# Substitutions in a minibinder against an actinomycete effector-binding domain

An aspartate sits among prolines on a helical stretch of this target, a charged side chain in largely nonpolar surroundings. The target is an effector-binding domain-containing protein from Actinomycetes, and the starting design was a three-helix minibinder of 63 residues. Every structure and outcome below reflects a computed picture of the interface, not an experiment.

Target sequence: MPSIVDRPAQRYVAERATLGIEEFPRIADRIPPLIGTLAGHGIAPAAAPFFRYRVLHPGMRFTVEAGVPLDAGFTPAAPAFLDEVPAGKYVLETYVGAPDGLAAATEAVLAWGAAEGLTWDRTDLAGSEEWGGRLEVLRTNPLEVPDPAQWVTDLLFRLAG

Starting binder sequence: MIDFEKLLKSIEESRYIWSALYAFKMVRVLYERTDDPEDKKRLRELYEKAEERLEEVREEARR

Predicted structure:
Amino acid sequence: MPSIVDRPAQRYVAERATLGIEEFPRIADRIPPLIGTLAGHGIAPAAAPFFRYRVLHPGMRFTVEAGVPLDAGFTPAAPAFLDEVPAGKYVLETYVGAPDGLAAATEAVLAWGAAEGLTWDRTDLAGSEEWGGRLEVLRTNPLEVPDPAQWVTDLLFRLAG
Amino acid sequence: MIDFEKLLKSIEESRYIWSALYAFKMVRVLYERTDDPEDKKRLRELYEKAEERLEEVREEARR
Repeated sequence: MPSIVDRPAQRYVAERATLGIEEFPRIADRIPPLIGTLAGHGIAPAAAPFFRYRVLHPGMRFTVEAGVPLDAGFTPAAPAFLDEVPAGKYVLETYVGAPDGLAAATEAVLAWGAAEGLTWDRTDLAGSEEWGGRLEVLRTNPLEVPDPAQWVTDLLFRLAG
Repeated sequence: MIDFEKLLKSIEESRYIWSALYAFKMVRVLYERTDDPEDKKRLRELYEKAEERLEEVREEARR
């Protein structure tokens, strides 16, 4: 059951790519190296890593970030950069299962929000959708939990306002 | 118009458990969106390759 939660702002380090759906694994490949770089500077992630979808483009293309939360000061080398997930009210749905079910879970949350009369933090421009806060938070470390049926992903969608 | 060459390359080049598993996500999304039977057949083949790649990545991670 989706819920509405208040979230504080969250700083993070990320890499960003604009890519078609066929190329998505390339941005997913950036999470372990980012965590490794932080570890080399003595910095642990402040929270679970995530994908942040900045823009959904026509033709199943995405401007998407692979992000690692942090609380410590850190100056990344390009192409990595610092940014912040904005504070605000978010719809939260916790999905348990392998990633191949995430698209259906996402569609269900968005349908739920529409049925509830909620307004997303989303701007439509030239056929693209720009989102203020749309995240898949990867709560489960796959090396620690080998059974994908037990994996936990939080889906977060920022509300307007 | 699914770009199967890019999809196969993405599967073969995924290096971590997350990226290998997200290849399954992408193949499933594409499978559900196409009505072309030949595309569906090719996607089933690529799903098998994504499974093989995931096992390879898991074996490498055990080191």

The aspartate, target D29, was met by binder R15, Y16 and S19, where the binder's first loop turned into its second helix. That helix made most of the contacts, with binder W18 against target I31, P32 and L138, and binder Y22 against target F24 and F51. The first helix lay beside target E22 and P25.

Each step tested one substitution in the reference, meaning the best design up to that point. The starting design was the first reference.

## Step 1: S10L

For the S10L variant, the predicted strength of binding shrank sharply. Binder S10, in the first helix, had donated a hydrogen bond to the backbone of target E22 while resting against target P25. With leucine there, no reliable complex was modelled. Leucine has no hydroxyl and needs more room, so it probably could not reproduce this close polar contact. Serine was kept.

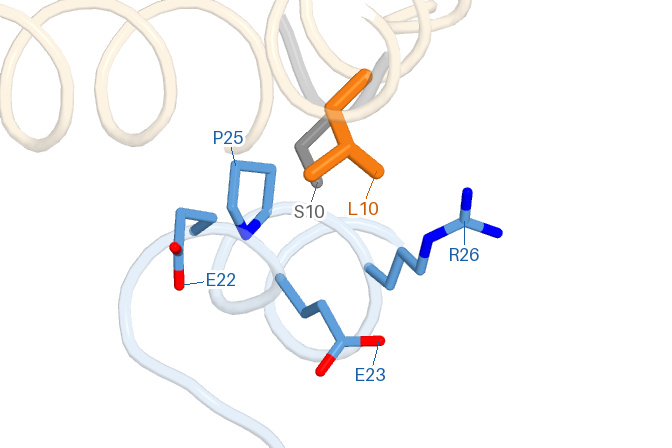
Binder S10L near target E22, E23 and P25, with the old side chain in gray, the new one in orange and the target's residues in blue. Each close-up shows one of several predicted models, with close polar atoms joined by dashes; the discussion ignores those that don't recur across predictions.

## Step 2: M26R

Relative to the reference, M26R made the design a much poorer predicted binder. Binder M26, in the second helix, had lain against target I21 and F24, a nonpolar pair well suited to a flexible, uncharged side chain. The arginine variant could not be placed on the target with confidence. In the arrangement this design adopted, there may have been no comfortable position for the charged tip. The reference was unchanged.

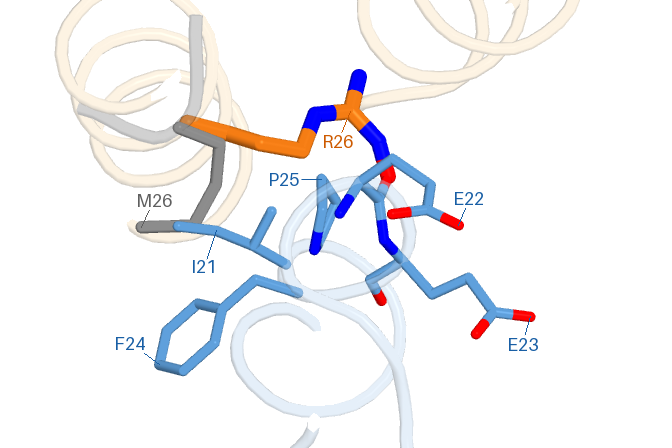
Binder M26R with target I21, F24 and P25.

## Step 3: S19T

Predicted binding after S19T was far worse than that of the reference. Near the start of the second helix, binder S19 had fitted against target P25, A28 and D29 and formed a hydrogen bond with the aspartate. The threonine variant gave no trustworthy bound structure. Threonine retains the hydroxyl but adds a methyl group on the beta carbon, which suggests that space was the limitation. The substitution was dropped.

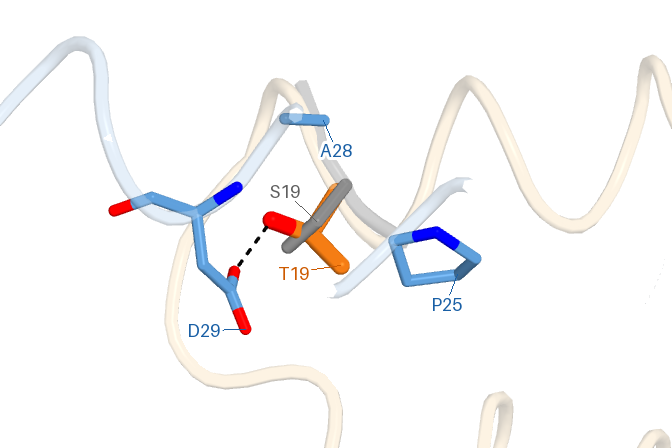
Binder S19T beside target P25, A28 and D29.

## Step 4: Y22A

In silico, Y22A greatly lowered affinity for the target. Binder Y22, midway along the second helix, had reached into a pocket lined by target F24, F51, P99, L102 and L138, with its hydroxyl bonded to target E136. Alanine removes both the ring and the hydroxyl, and the variant's binding mode was left uncertain. An unfilled hydrophobic pocket is a likely cause. Tyrosine stayed.

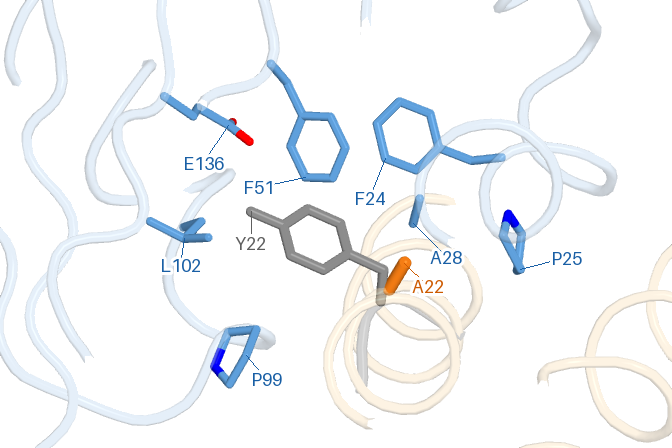
Binder Y22A with target F24, F51, P99, L102 and E136.

## Step 5: Y22W

With Y22W in place, the binder was predicted to fall far short of the reference. No dependable model emerged to show whether tryptophan could take over tyrosine's contacts with target F24, F51 and E136. Tryptophan is also aromatic, but its fused rings are wider and its hydrogen-bond donor points elsewhere. The pocket therefore seemed to select for shape as well as hydrophobicity, and the reference stood.

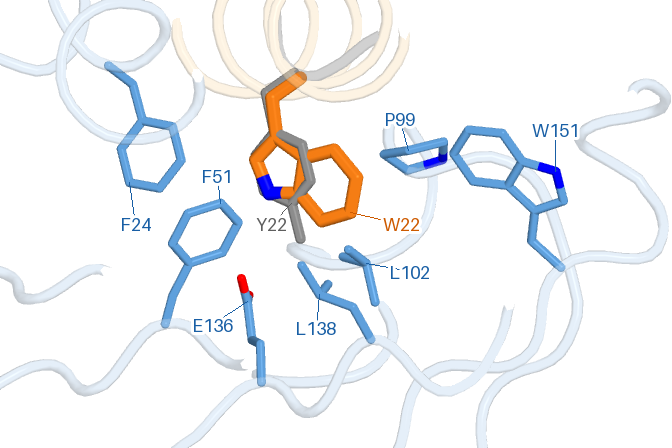
Binder Y22W among target F24, F51, E136 and L138.

## Step 6: S14N

For the S14N variant, the computed strength of binding declined. Binder S14 lay in the loop between the first two helices and only grazed target P25 and D29. The asparagine variant had no well-defined position on the target. Such faint contacts do not explain the loss, although a larger residue might have disturbed the loop that presented binder R15 and Y16. Serine was retained.

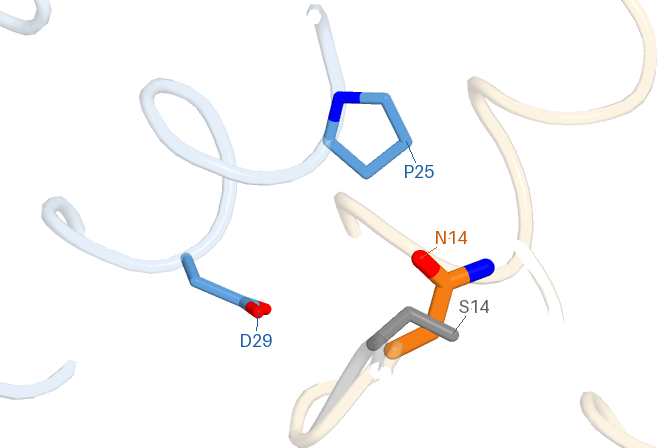
Binder S14N near target P25 and D29.

## Step 7: R33Q

Relative to the reference, R33Q gave a roughly equivalent binder in the prediction. Binder R33, at the far end of the second helix, had leaned on target M60, which lies in a loop. The shorter, neutral glutamine only brushed that methionine. Neither the charge nor the fuller contact appeared to matter much at this edge of the site. Since it offered no gain, the substitution was not carried forward.

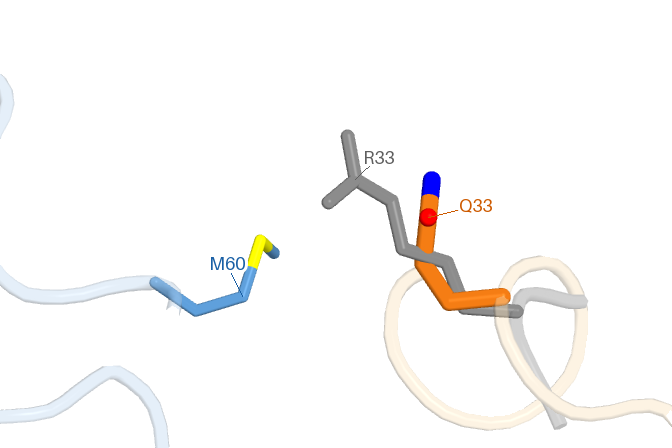
Binder R33Q next to target M60.

## Step 8: V29M

Modelled binding after V29M was worse than that of the reference. Binder V29, in the second helix, had made a compact nonpolar contact with target I21, whereas the methionine variant yielded no convincing complex. Both side chains are hydrophobic, so the greater length or flexibility of methionine was the more plausible difficulty. Valine remained.

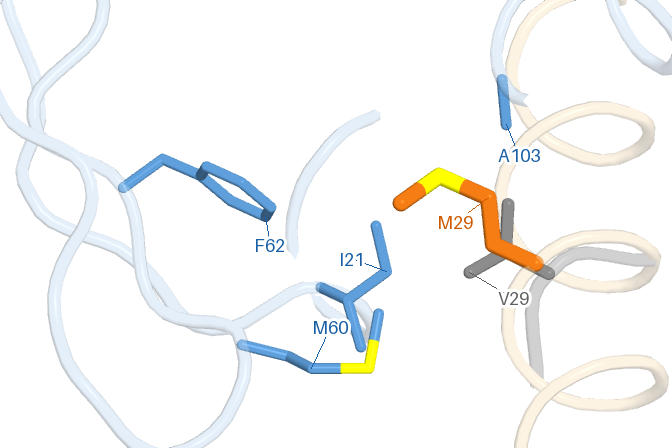
Binder V29M with target I21, M60, F62 and A103.

## Step 9: Y22N

In silico, Y22N reduced affinity by a wide margin. The ring of binder Y22 had contacted target F24, F51 and L138, and without it the binder's placement again became doubtful. Asparagine can form hydrogen bonds, but it is probably too short to reach target E136 and too polar for the pocket walls. The starting design continued as the reference.

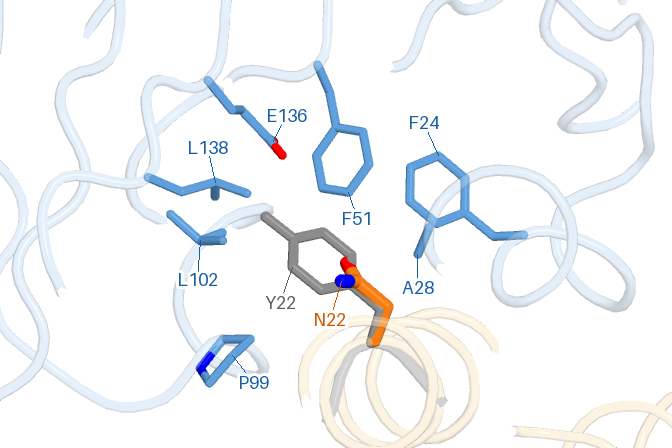
Binder Y22N with target F24, F51, E136 and L138.

## Step 10: A23F

With A23F in place, the binder was expected to underperform the reference badly. Binder A23, one turn along the second helix from S19, had made only glancing contact with target P25. Phenylalanine produced no credible bound model. A light contact need not mean spare room, and here the ring may have collided with the proline or with the binder's own first helix. Alanine was kept.

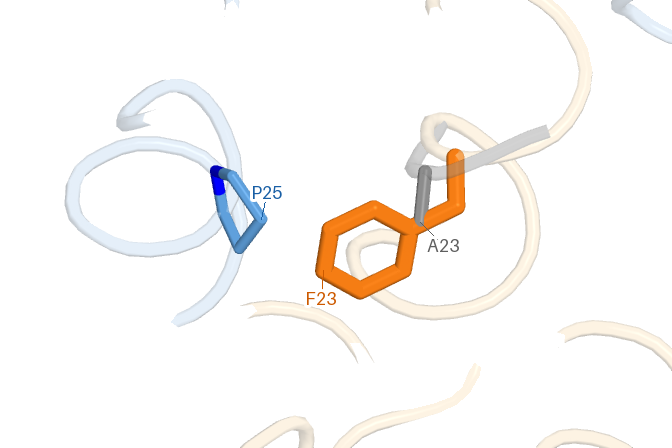
Binder A23F facing target P25.

## Step 11: S19G

For the S19G variant, the predicted strength of binding grew greatly. The serine side chain had touched target P25, A28 and D29. Glycine gave up that packing and formed a hydrogen bond to D29 through its backbone.

The neighbours adjusted as well. Binder W18 gained contact with target A28 and T140, and binder L21 with target P142. Binder D3 lost its hold on target E22, and binder I17 left target W151. Removing the side chain probably let the second helix settle closer to the target, enough to outweigh the usual cost of glycine in a helix. The S19G design became the reference.

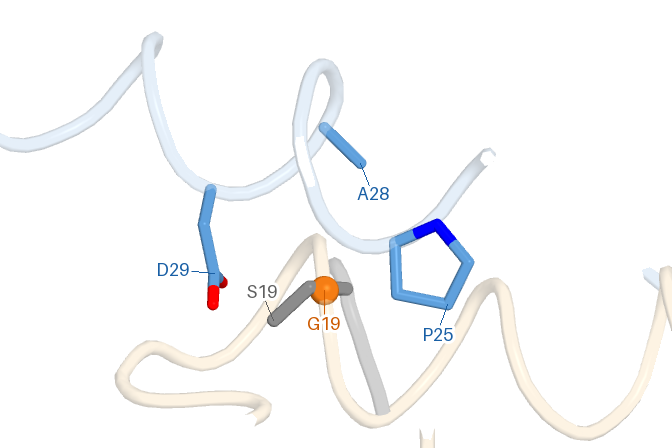
Binder S19G beside target P25, A28 and D29.

## Step 12: G19V

Relative to the new reference, G19V made the design a far poorer predicted binder. Binder G19 had offered its backbone to target D29, and with valine no reliable complex was found. Valine is branched at the beta carbon, like threonine. Glycine thus fared better than serine, and serine better than threonine, with valine also disfavored, as would be expected where two helices meet with almost no gap. Glycine stayed.

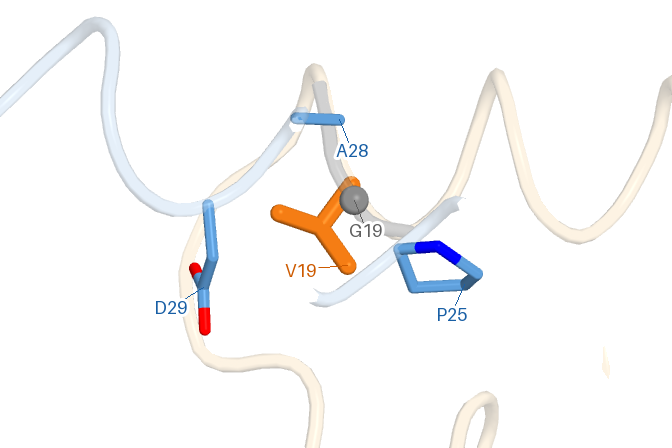
Binder G19V against target P25, A28 and D29.

## Step 13: M26R

Predicted binding after M26R, now made alongside S19G, was better than that of the reference. In the glycine design, binder M26 had touched target I21, E22 and P25, and no longer F24. Arginine kept only the contact with I21. Binder Y22 and A23 gained packing against target P25, and binder K25 against target D100. Meanwhile, binder W18 lost target T140, and binder Y22 lost both target L102 and its hydrogen bond to target E136.

These exchanges do not clearly explain the gain. Arginine's charge may suit the nearby target E22 and E23, but no salt bridge to either appeared. The variant differed from that of step 2 only at binder position 19, so the effect of arginine depended on that residue, perhaps through the seating of the helix. S19G/M26R became the reference.

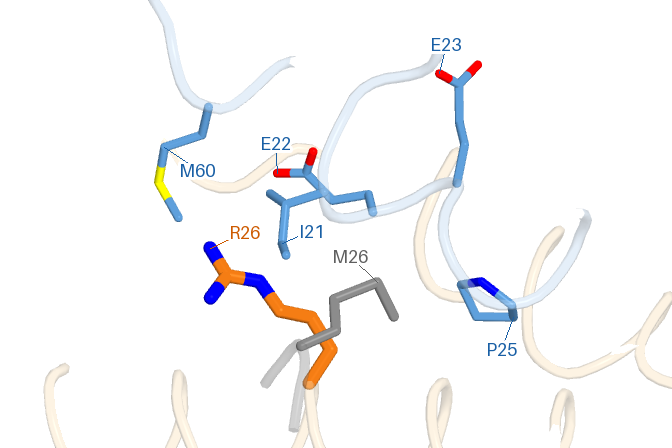
Binder M26R with target I21, E22, E23 and P25.

## Step 14: Y22E

In silico, Y22E lowered affinity steeply. Binder Y22 had rested on target F24, P25 and F51. The glutamate kept those partners and added target A28. Elsewhere, binder D3 regained its backbone hydrogen bond to target E22, binder W18 met target N141 and binder R26 met target F24, while binder K25 lost its packing on target D100.

The added contacts did not make a better interface. A carboxylate in a hydrophobic pocket, close to the like-charged target E136, was probably costly to bury. Tyrosine was retained.

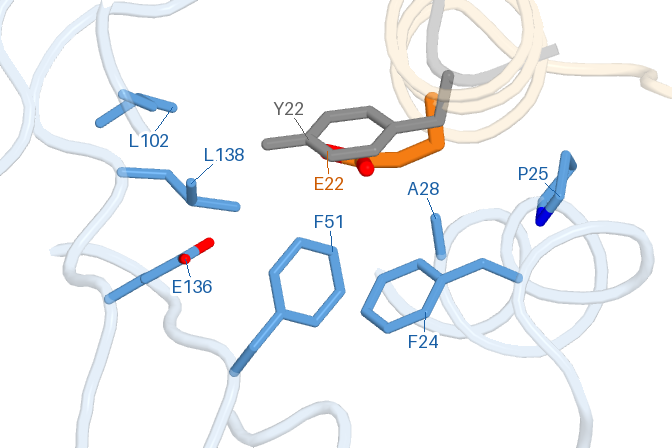
Binder Y22E among target F24, P25, A28, F51 and E136.

## Step 15: S10N

With S10N in place, the binder was predicted to trail the reference by a long way. Asparagine preserved the hydrogen bond from binder position 10 to the backbone of target E22, but lost serine's packing against target P25. Together with S10L, this suggested that the position needed a small side chain and that the hydrogen bond alone was insufficient. The reference did not change.

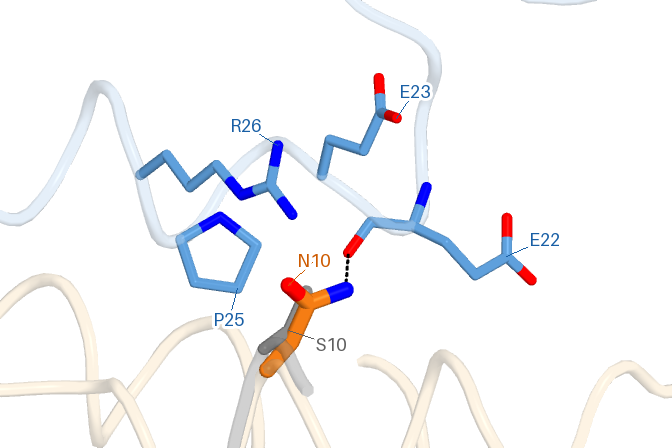
Binder S10N near target E22, E23 and P25.

## Step 16: L21Q

For the L21Q variant, the expected strength of binding fell heavily. Binder L21, in the second helix, had covered target P142 and W151, both in loops. The glutamine variant could not be positioned with any certainty. Proline and tryptophan rings present broad nonpolar faces, which a polar amide probably covered less favorably. Leucine was kept.

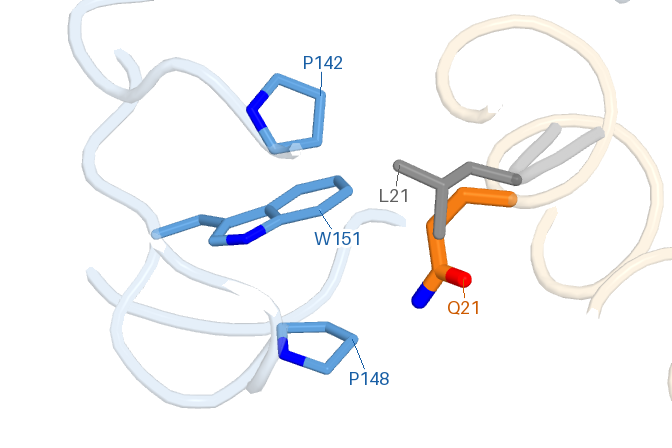
Binder L21Q with target P142, P148 and W151.

## The final design

The best design overall was S19G/M26R. Its interface was modelled with confidence, and it was predicted to bind far better than the starting design.

Final binder sequence: MIDFEKLLKSIEESRYIWGALYAFKRVRVLYERTDDPEDKKRLRELYEKAEERLEEVREEARR

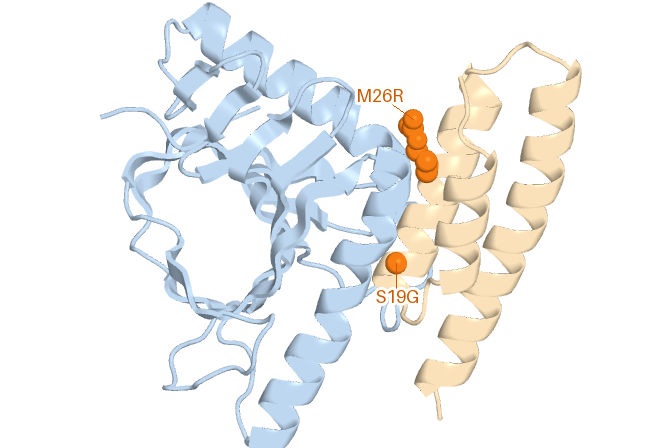
The whole final complex, with the target in pale blue, the binder in pale orange and the side chains that differ from the start as orange spheres.

## What the predictions favored at this site

The predictions favored a second helix lying close against target P25, A28 and D29. Glycine served best at binder position 19, where its backbone bonded to D29, and branched side chains were strongly disfavored. Nearby, serines at binder positions 10 and 14 and alanine at 23 fared better than every larger replacement tried.

Nonpolar contacts flanked this close approach. Binder position 22 favored tyrosine against target F24 and F51 over smaller, larger or acidic residues. Position 21 favored leucine over glutamine against target P142 and W151, and position 29 favored valine over methionine. Binder W18 against target I31, P32 and L138, binder R15 and Y16 at target D29, and the salt bridge from binder R28 to target D100 all featured in the final interface, but were never varied.

Toward the edge, binder position 33 accepted arginine or glutamine, and arginine at position 26 helped only with glycine at 19. Overall, the predictions argued against extra bulk facing target P25 and D29, and against replacing the nonpolar packing of binder L21 and Y22 with amides or a carboxylate.